User: My target is a cupin from Pseudomonadota: MDNISYKVLLRTDRSWDGECYDPYPSGPPELSLLRYEIPPRAVVPWHRHFAPCVGMVVSGTLHVESRSGLWRVLEAGDALPEMVETAYRGIAGDEPVVVLVFHAGVKGMPTTIFDSP
My starting design is a nanobody: EVQLVESGGGLVQAGGSLRLFCAASGFTVSDYYMSWLRQAPGKRREWVALISPEGFLVYADSVKDRFTISRDNAKNTVSLQMNSLKPEDTAIYFCARGDDLGGIYIADEIKYWGQGTQVTVSS

A model of the two together, with the target as the first chain:
Amino acid sequence: MDNISYKVLLRTDRSWDGECYDPYPSGPPELSLLRYEIPPRAVVPWHRHFAPCVGMVVSGTLHVESRSGLWRVLEAGDALPEMVETAYRGIAGDEPVVVLVFHAGVKGMPTTIFDSP
Amino acid sequence: EVQLVESGGGLVQAGGSLRLFCAASGFTVSDYYMSWLRQAPGKRREWVALISPEGFLVYADSVKDRFTISRDNAKNTVSLQMNSLKPEDTAIYFCARGDDLGGIYIADEIKYWGQGTQVTVSS
């Protein structure tokens, strides 16, 4: 067998703020993968995701913060078990940030709702 | 040609109920993400509730389990049933038509909304 290796980046039943995920939503599945490009020092406004989802920072540094004041700093290669139905915000560091976000959604369900900045 | 007209606002005591209506013309409500937003005095407009073309319902945390968005495709209307009202629900409520941006909804990028209807909840 070839020297295939792997590393578990994420395996969890909880979002990054520690809350347990609800069961997966019912309905016809619709998976999505979004690429966000965030300018240096930009504030990602308060927003909420609506399906079970995971993020991964491809490049740059992203600081995320919940309304309760919990926070994480994410570097390139870090995975994030996203908060679902609960708002959080982010701030990019001094370099542009690229984040991929995978949603295990349902057809017609919004992935993300952003509030006014 | 696109118009949204809200109605049903008024004064109500805390714990009471109101039902808001949005009459749409110039488009079919079931083809779009339809939403309610509200703006309290001195605050930014905030998203309240949303119904997708497929009929999925999404609510802001502050109103979940108390408010119900629905639509009547035959009358081309959207409504918001508001139960267990609190003084912090006092605001001007707007009906809005959103576009699908790959499943992303951005309140600041809404181009079509009505004049609003005032809801005042007294303690």
């Amino acid at each position: 067998m070839d020297n295939i290796s792997y590393k578990v980046l994420l395996r969890t039943d909880r979002s990054w703020d520690g809350e347990c995920y609800d069961p997966y939503p019912s309905g016809p599945p619709e998976l999505s993968l979004l690429r966000y490009e965030i300018p240096p020092r930009a504030v990602v406004p308060w927003h909420r995701h609506f399906a079970p989802c995971v993020g991964m920072v491809v490049s740059g540094t992203l600081h995320v913060e919940s309304r309760s004041g919990l926070w994480r700093v994410l570097e390139a290669g870090d995975a994030l078990p996203e908060m679902v139905e609960t708002a959080y915000r982010g701030i990019a560091g001094d370099e542009p940030v690229v984040v991929l976000v995978f949603h295990a959604g349902v057809k017609g369900m919004p992935t993300t709702i952003f509030d006014s900045p | 040609e696109v118009q949204l007209v809200e109605s049903g606002g008024g004064l109500v005591q805390a714990g009471g109920s109101l039902r808001l209506f949005c009459a749409a013309s110039g488009f079919t409500v079931s083809d779009y993400y339809m939403s309610w937003l509200r703006q309290a005095p001195g605050k930014r407009r905030e998203w309240v509730a949303l119904i997708s073309p497929e009929g999925f319902l999404v609510y802001a945390d502050s109103v979940k389990d108390r408010f119900t968005i629905s639509r009547d495709n035959a009358k081309n209307t959207v409504s918001l049933q508001m139960n267990s009202l609190k003084p912090e629900d006092t605001a001007i409520y707007f009906c809005a038509r959103g576009d699908d941006l790959g499943g992303i909804y951005i309140a600041d990028e809404i181009k079509y909304w009505g004049q609003g209807t005032q809801v005042t909840v007294s303690s």
How does it sit on the target?

Reply: Nothing here has been measured; the structures and all effects on binding are computed predictions. Numbering is sequential along each chain, with no antibody scheme.

The binder's CDR3 runs alongside target T111 to F114, with binder G103 and Y105 making backbone hydrogen bonds. Binder I104 lies against target L34, Y36 and F114, and binder I106 also meets F114. CDR1 and CDR2 cover the target's G108 to P110 loop. In the framework, W47 contacts target R48 and I113, and D61 forms a salt bridge with that arginine.

User: Binder Y33 rests on target P110. Does Y33F favour or disfavour binding?

Reply: It is predicted to do neither. Phenylalanine still covers the proline, suggesting that the hydroxyl adds little. The start remains the running best.

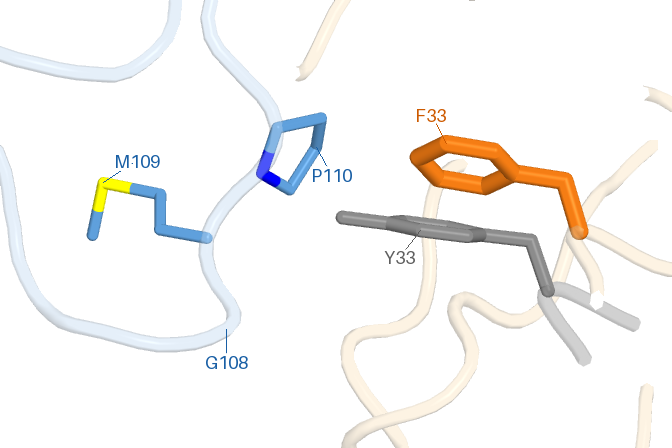
Y33F near target G108, M109 and P110, with the old side chain gray, the new one orange and the target blue. The close-ups each come from a single predicted structure, whose polar contacts are dashed; some don't hold up in repeat predictions, and the text doesn't count them.

User: Rate Y33N/E54R/F56Y for affinity. Besides replacing that ring, it changes binder E54, on target G108, and binder F56, on target G108 and M109.

Reply: Negative, the prediction says, so it is dropped. No reliable pose emerges. Losing the ring over target P110 may matter, but the three mutations cannot be separated.

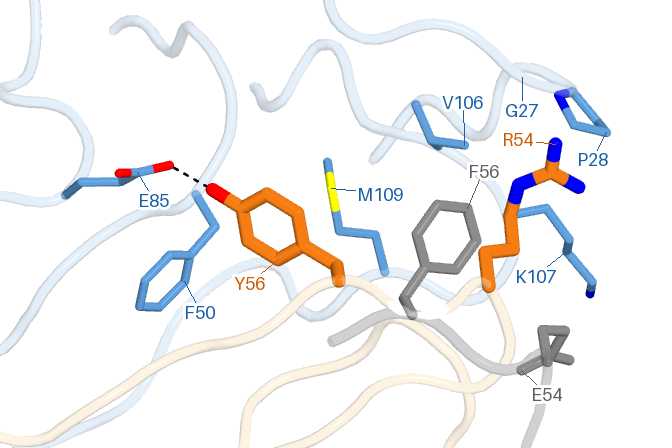
F56Y and E54R near target G27, P28, F50, E85, V106, K107 and M109.

User: Is Y33H/F56L/Y59W/A107G an upgrade? Binder Y33 and F56 cover the target loop, Y59's backbone bonds to target R48, and binder A107 grazes target F114 and S116.

Reply: No, a predicted downgrade. This candidate cannot be placed with confidence, leaving the cause open. The start stays.

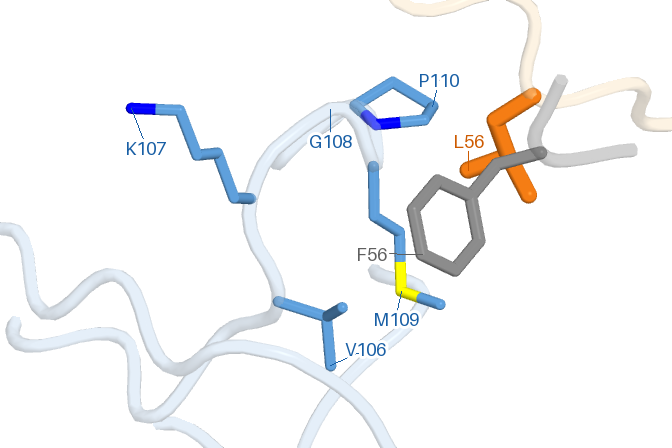
F56L beside target V106 through P110.

User: Does S52T/E54G/F56Y/Y105L make the association less stable? Binder S52 bonds to target G108's backbone, alongside binder E54 and F56. Binder Y105 pairs with target T112 and F114 and touches I113.

Reply: No, computed stability is about the same, so the start stays. Binder T52 and L105 keep the hydrogen bonds. Binder Y56 covers target M109 and P110, while packing on target G108 and I113 thins, so gains and losses may cancel.

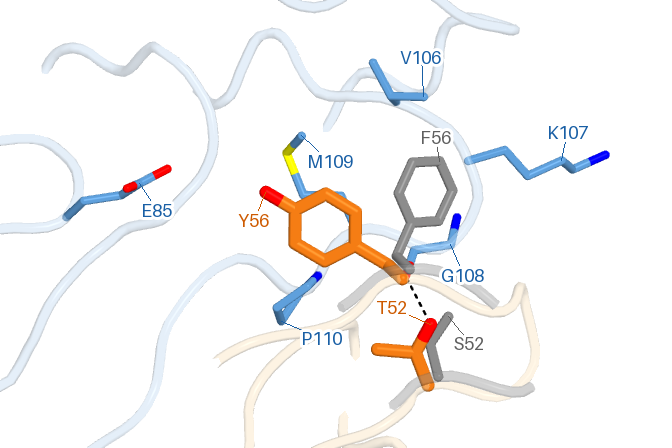
F56Y and S52T near target E85 and V106 through P110.

User: Binder D108 only brushes target S116 and P117. Is the D108E variant a weaker or stronger partner?

Reply: Stronger, by prediction. Glutamate lies against target P117, probably because its extra methylene adds reach. This becomes the running best.

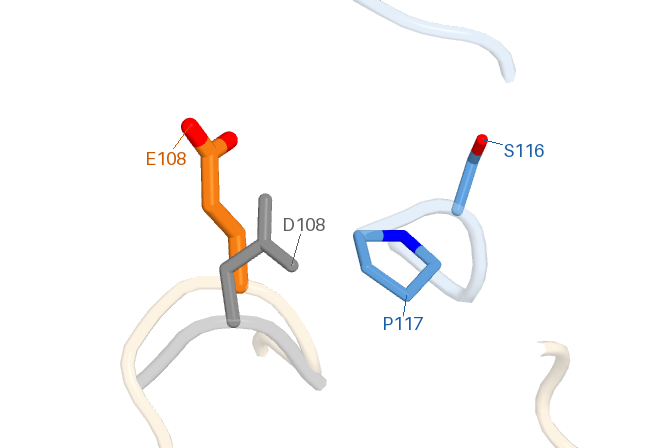
D108E beside target S116 and P117.

User: Binder L50 now touches target I113, binder E54 target G108, and binder F56 target M109 and P110. Comment on whether L50H/E54L/F56M favours binding.

Reply: It is predicted to disfavour binding strongly and is dropped. The pose is uncertain. A polar histidine against target I113 could be costly, though the other mutations may contribute.

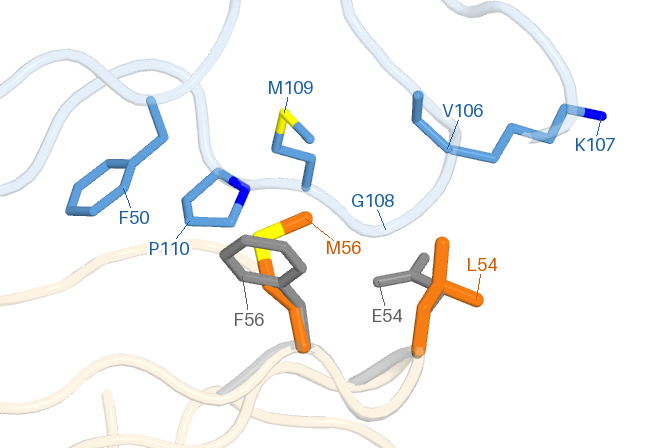
F56M and E54L, overlaid on the earlier pose, near target F50 and V106 through P110.

User: Binder G102 makes only glancing contact with target T111. How does G102N rate for affinity?

Reply: Negative, as modelled, so glycine stays. Asparagine hardly touches that threonine either, and binder R45 gains a backbone bond to target S116. These contacts do not explain the decline.

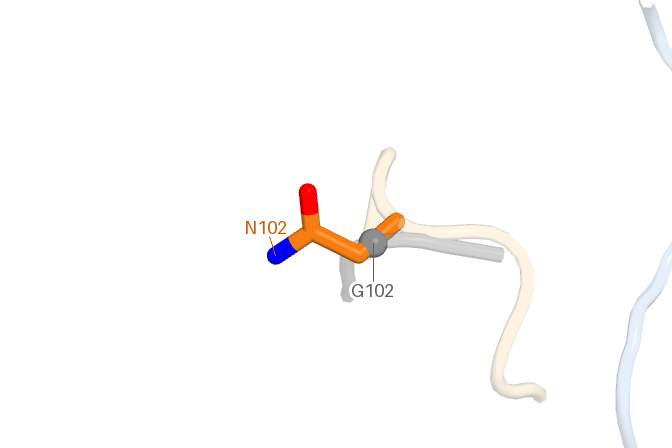
G102N, with no target residue close enough to draw.

User: Is G102D/G103S/I106L an upgrade? Next to binder G102, G103 bonds to the backbone of target T111 and T112, while binder I106 leans on target F114.

Reply: No, a large predicted downgrade, and it is discarded. No dependable pose is found. Replacing both glycines may distort CDR3 where it pairs with the target.

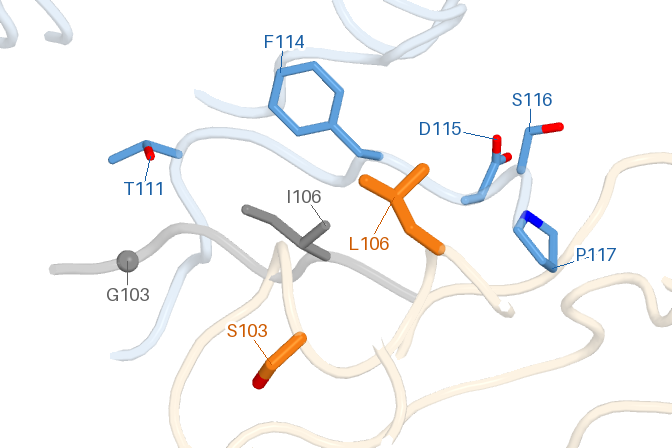
G103S and I106L, overlaid on the earlier pose, near target T111 and F114 through P117.

User: Does G103S alone, at that backbone pairing, make the association less stable?

Reply: Yes, it is expected to be far less stable, so glycine stays. Even this small side chain leaves the binder without a convincing placement. The pairing probably needs glycine's compactness or its unusual backbone angles.

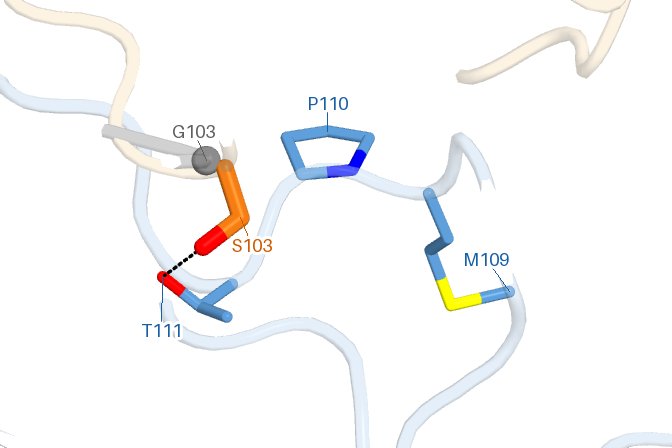
G103S near target M109, P110 and T111.

User: Is Y33W/S52T/E54A/F56Y a weaker or stronger partner? All four old residues contact the target's G108 to P110 loop.

Reply: Stronger, the prediction suggests, making it the running best. Binder W33, T52 and Y56 all meet target P110, and the bond to target G108 survives, although binder I104 leaves target Y36. Fuller enclosure of the proline may help, but no single mutation can be credited.

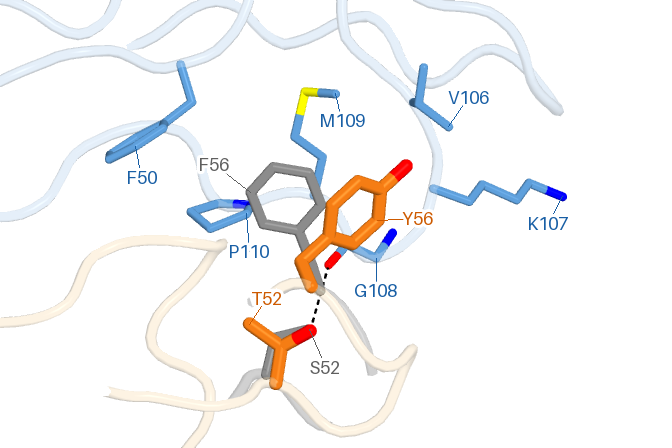
F56Y and S52T near target F50 and V106 through P110.

User: Does L57A/Y105L/A107V favour or disfavour binding? Binder L57 and A107 have no consistent contacts, while Y105 pairs with target T112 and F114 and touches I113.

Reply: It favours binding in the prediction and is carried forward. Binder L105 keeps those contacts, while V107 adds a backbone bond to target F114 and rests on target D115. Valine suits strand conformations, so it may extend the pairing, though its effect is not isolated.

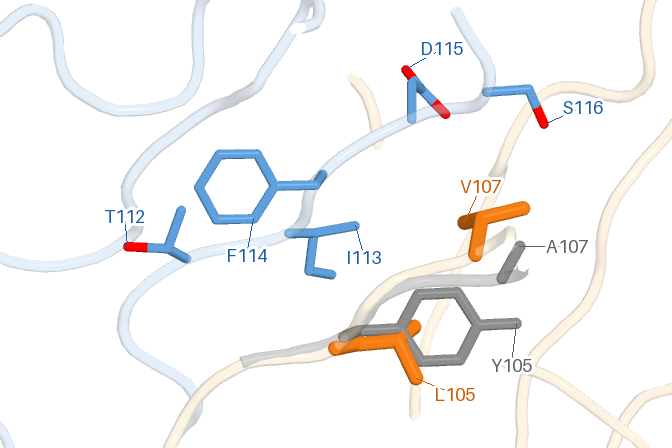
Y105L and A107V along target T112 through S116.

User: Rate T52S/Y56I/E108D. Binder T52 bonds to target G108 and touches P110; binder Y56 covers target V106, G108 and M109; binder E108 bonds to target S116 and touches P117.

Reply: Negative for predicted affinity, so it is set aside. Both hydrogen bonds persist, but the smaller side chains lose their packing on target P110, V106 and P117, respectively. That likely outweighs a new salt bridge from binder K64 to target D22.

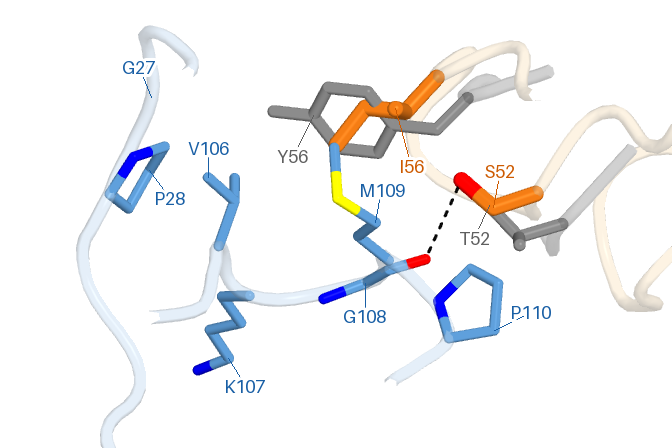
Y56I and T52S near target G27, P28 and V106 through P110.

User: Is Y56Q an upgrade, replacing only the ring over target V106, G108 and M109?

Reply: No, more of a predicted sidegrade, and tyrosine stays. Glutamine retains only target M109, and binder W33 takes over from T52 in bonding to target G108. An aromatic ring seems optional here.

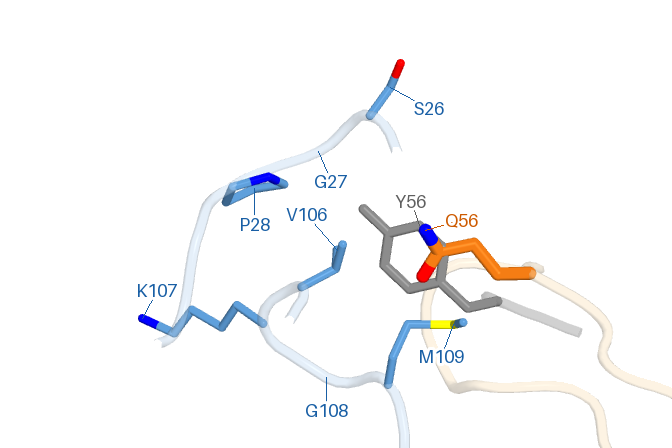
Y56Q near target S26 through P28 and V106 through M109.

User: Does W33K/L105Y/V107M/E108L make the association less stable? Binder W33 covers target P110, binder L105 and V107 pair with the target strand, and binder E108 meets target S116 and P117.

Reply: Yes, modelled stability falls sharply, and the running best stands. There is no trustworthy pose. Placing a charge by target P110 and losing the strand-favouring valine are both plausible causes.

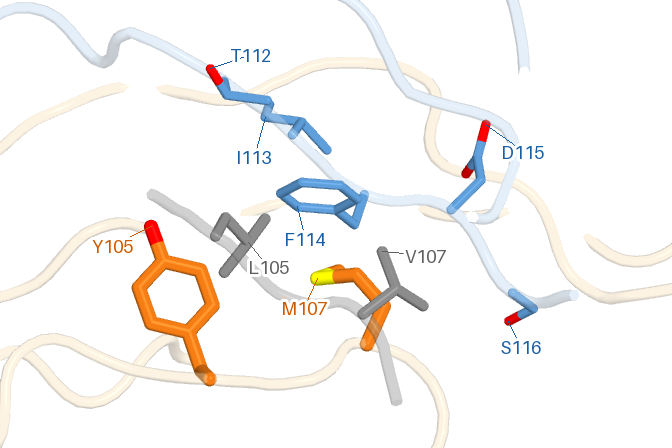
L105Y and V107M, overlaid on the earlier pose, along target T112 through S116.

User: Binder P53 has no lasting target contact. Is the P53D variant a weaker or stronger partner?

Reply: Stronger, as computed, and it becomes the running best. Aspartate makes no consistent contact either. Binder K64 gains a salt bridge to target D22, while binder R45 and W47 lose backbone bonds. The contacts offer no clear explanation, so the effect may be indirect.

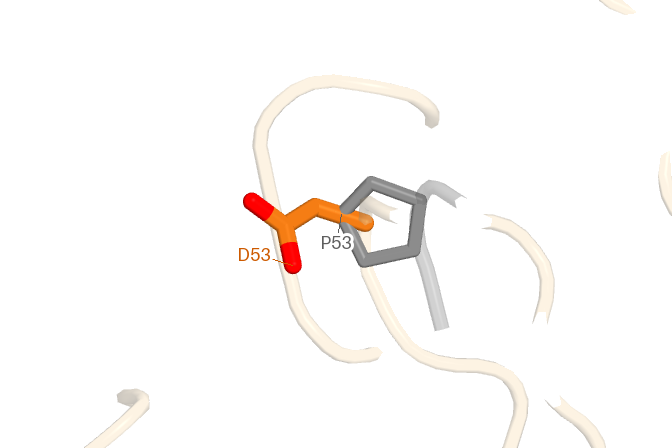
P53D, with no target residue close enough to draw.

User: Comment on G103F/L105I/I106V/E108D. Binder G103 and L105 pair with the target backbone, binder I106 touches target F114, and binder E108 touches target P117.

Reply: It is expected to disfavour binding heavily and is not kept. Binder F103 lies on target T111 but loses the bond to target T112, and several CDR2 contacts disappear. Disturbed pairing would fit the G103S result, although the other mutations may add to the loss.

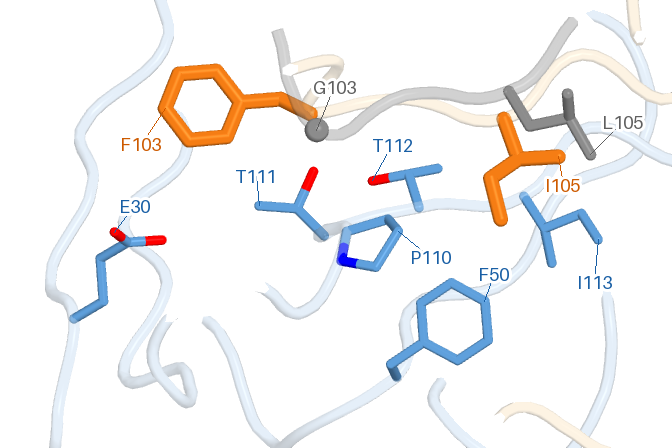
G103F and L105I near target E30, F50 and P110 through I113.

User: Rate T52N/Y56F/G103D for affinity. Binder T52 and Y56 hold the target around G108, and binder G103 bonds to target T111 and T112.

Reply: Strongly negative in the prediction, leaving the running best unchanged. The binding geometry is unresolved. Losing the glycine is the leading suspect, since serine alone there is so damaging.

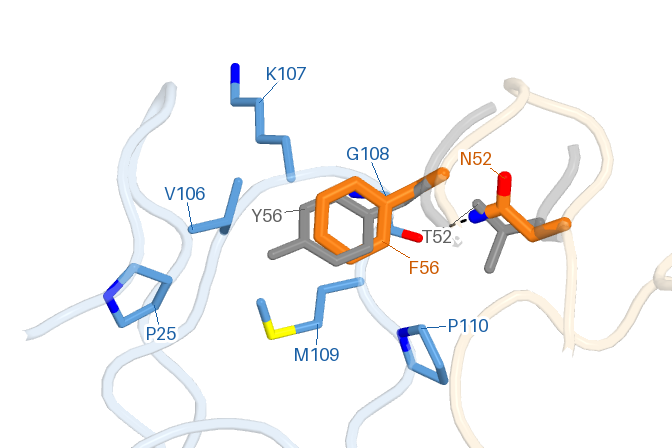
Y56F and T52N near target P25 and V106 through P110.

User: Binder E108 now just rests against target P117. Is E108F an upgrade?

Reply: Yes, a predicted upgrade, and the new running best. Phenylalanine contacts target P45, F114, D115, S116 and P117. A patch with two prolines and an aromatic ring probably suits a broad nonpolar side chain better than a carboxylate.

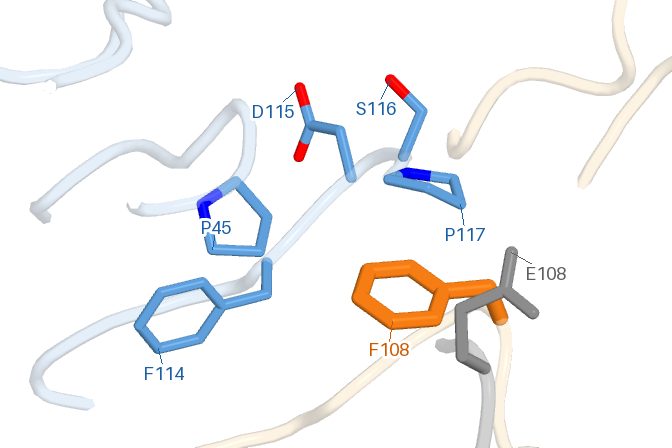
E108F near target P45 and F114 through P117.

User: Which design is best overall, and what does this target want?

Reply: The best carries Y33W/S52T/P53D/E54A/F56Y/L57A/Y105L/A107V/D108F and is predicted to bind far better than the start, with a confidently modelled interface.
Its sequence is: EVQLVESGGGLVQAGGSLRLFCAASGFTVSDYWMSWLRQAPGKRREWVALITDAGYAVYADSVKDRFTISRDNAKNTVSLQMNSLKPEDTAIYFCARGDDLGGILIVFEIKYWGQGTQVTVSS

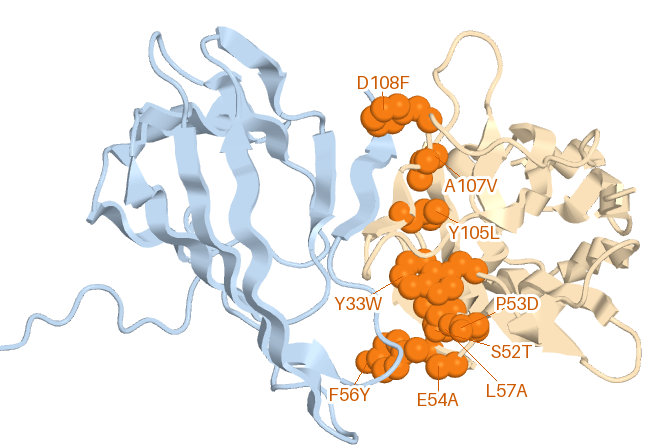
The final complex, with the target pale blue, the binder pale orange and side chains that differ from the start as orange spheres.

The predictions favour a CDR3 that pairs its backbone with target T111 to F114. That means glycine at binder position 103, nonpolar side chains at 104 to 107, and phenylalanine at 108 to reach target P45, F114 and P117.

Over the target's G108 to P110 loop, they favour an aromatic residue at binder position 33 and a small hydrogen-bond donor such as threonine at 52, while 56 accepts tyrosine or glutamine. Aspartate is preferred to proline at 53 despite making no steady contact. Binder W47, L50 and V58 cover target F50, P110 and I113, and binder D61 and K64 form salt bridges with target R48 and E85, though none of these is varied alone.

Above all, the predictions argue against replacing binder G103, and less strongly against G102N. Polar replacements at binder 33 or 50 and a return to aspartate at 108 also look unfavourable, though only the aspartate has a single-mutation comparison behind it.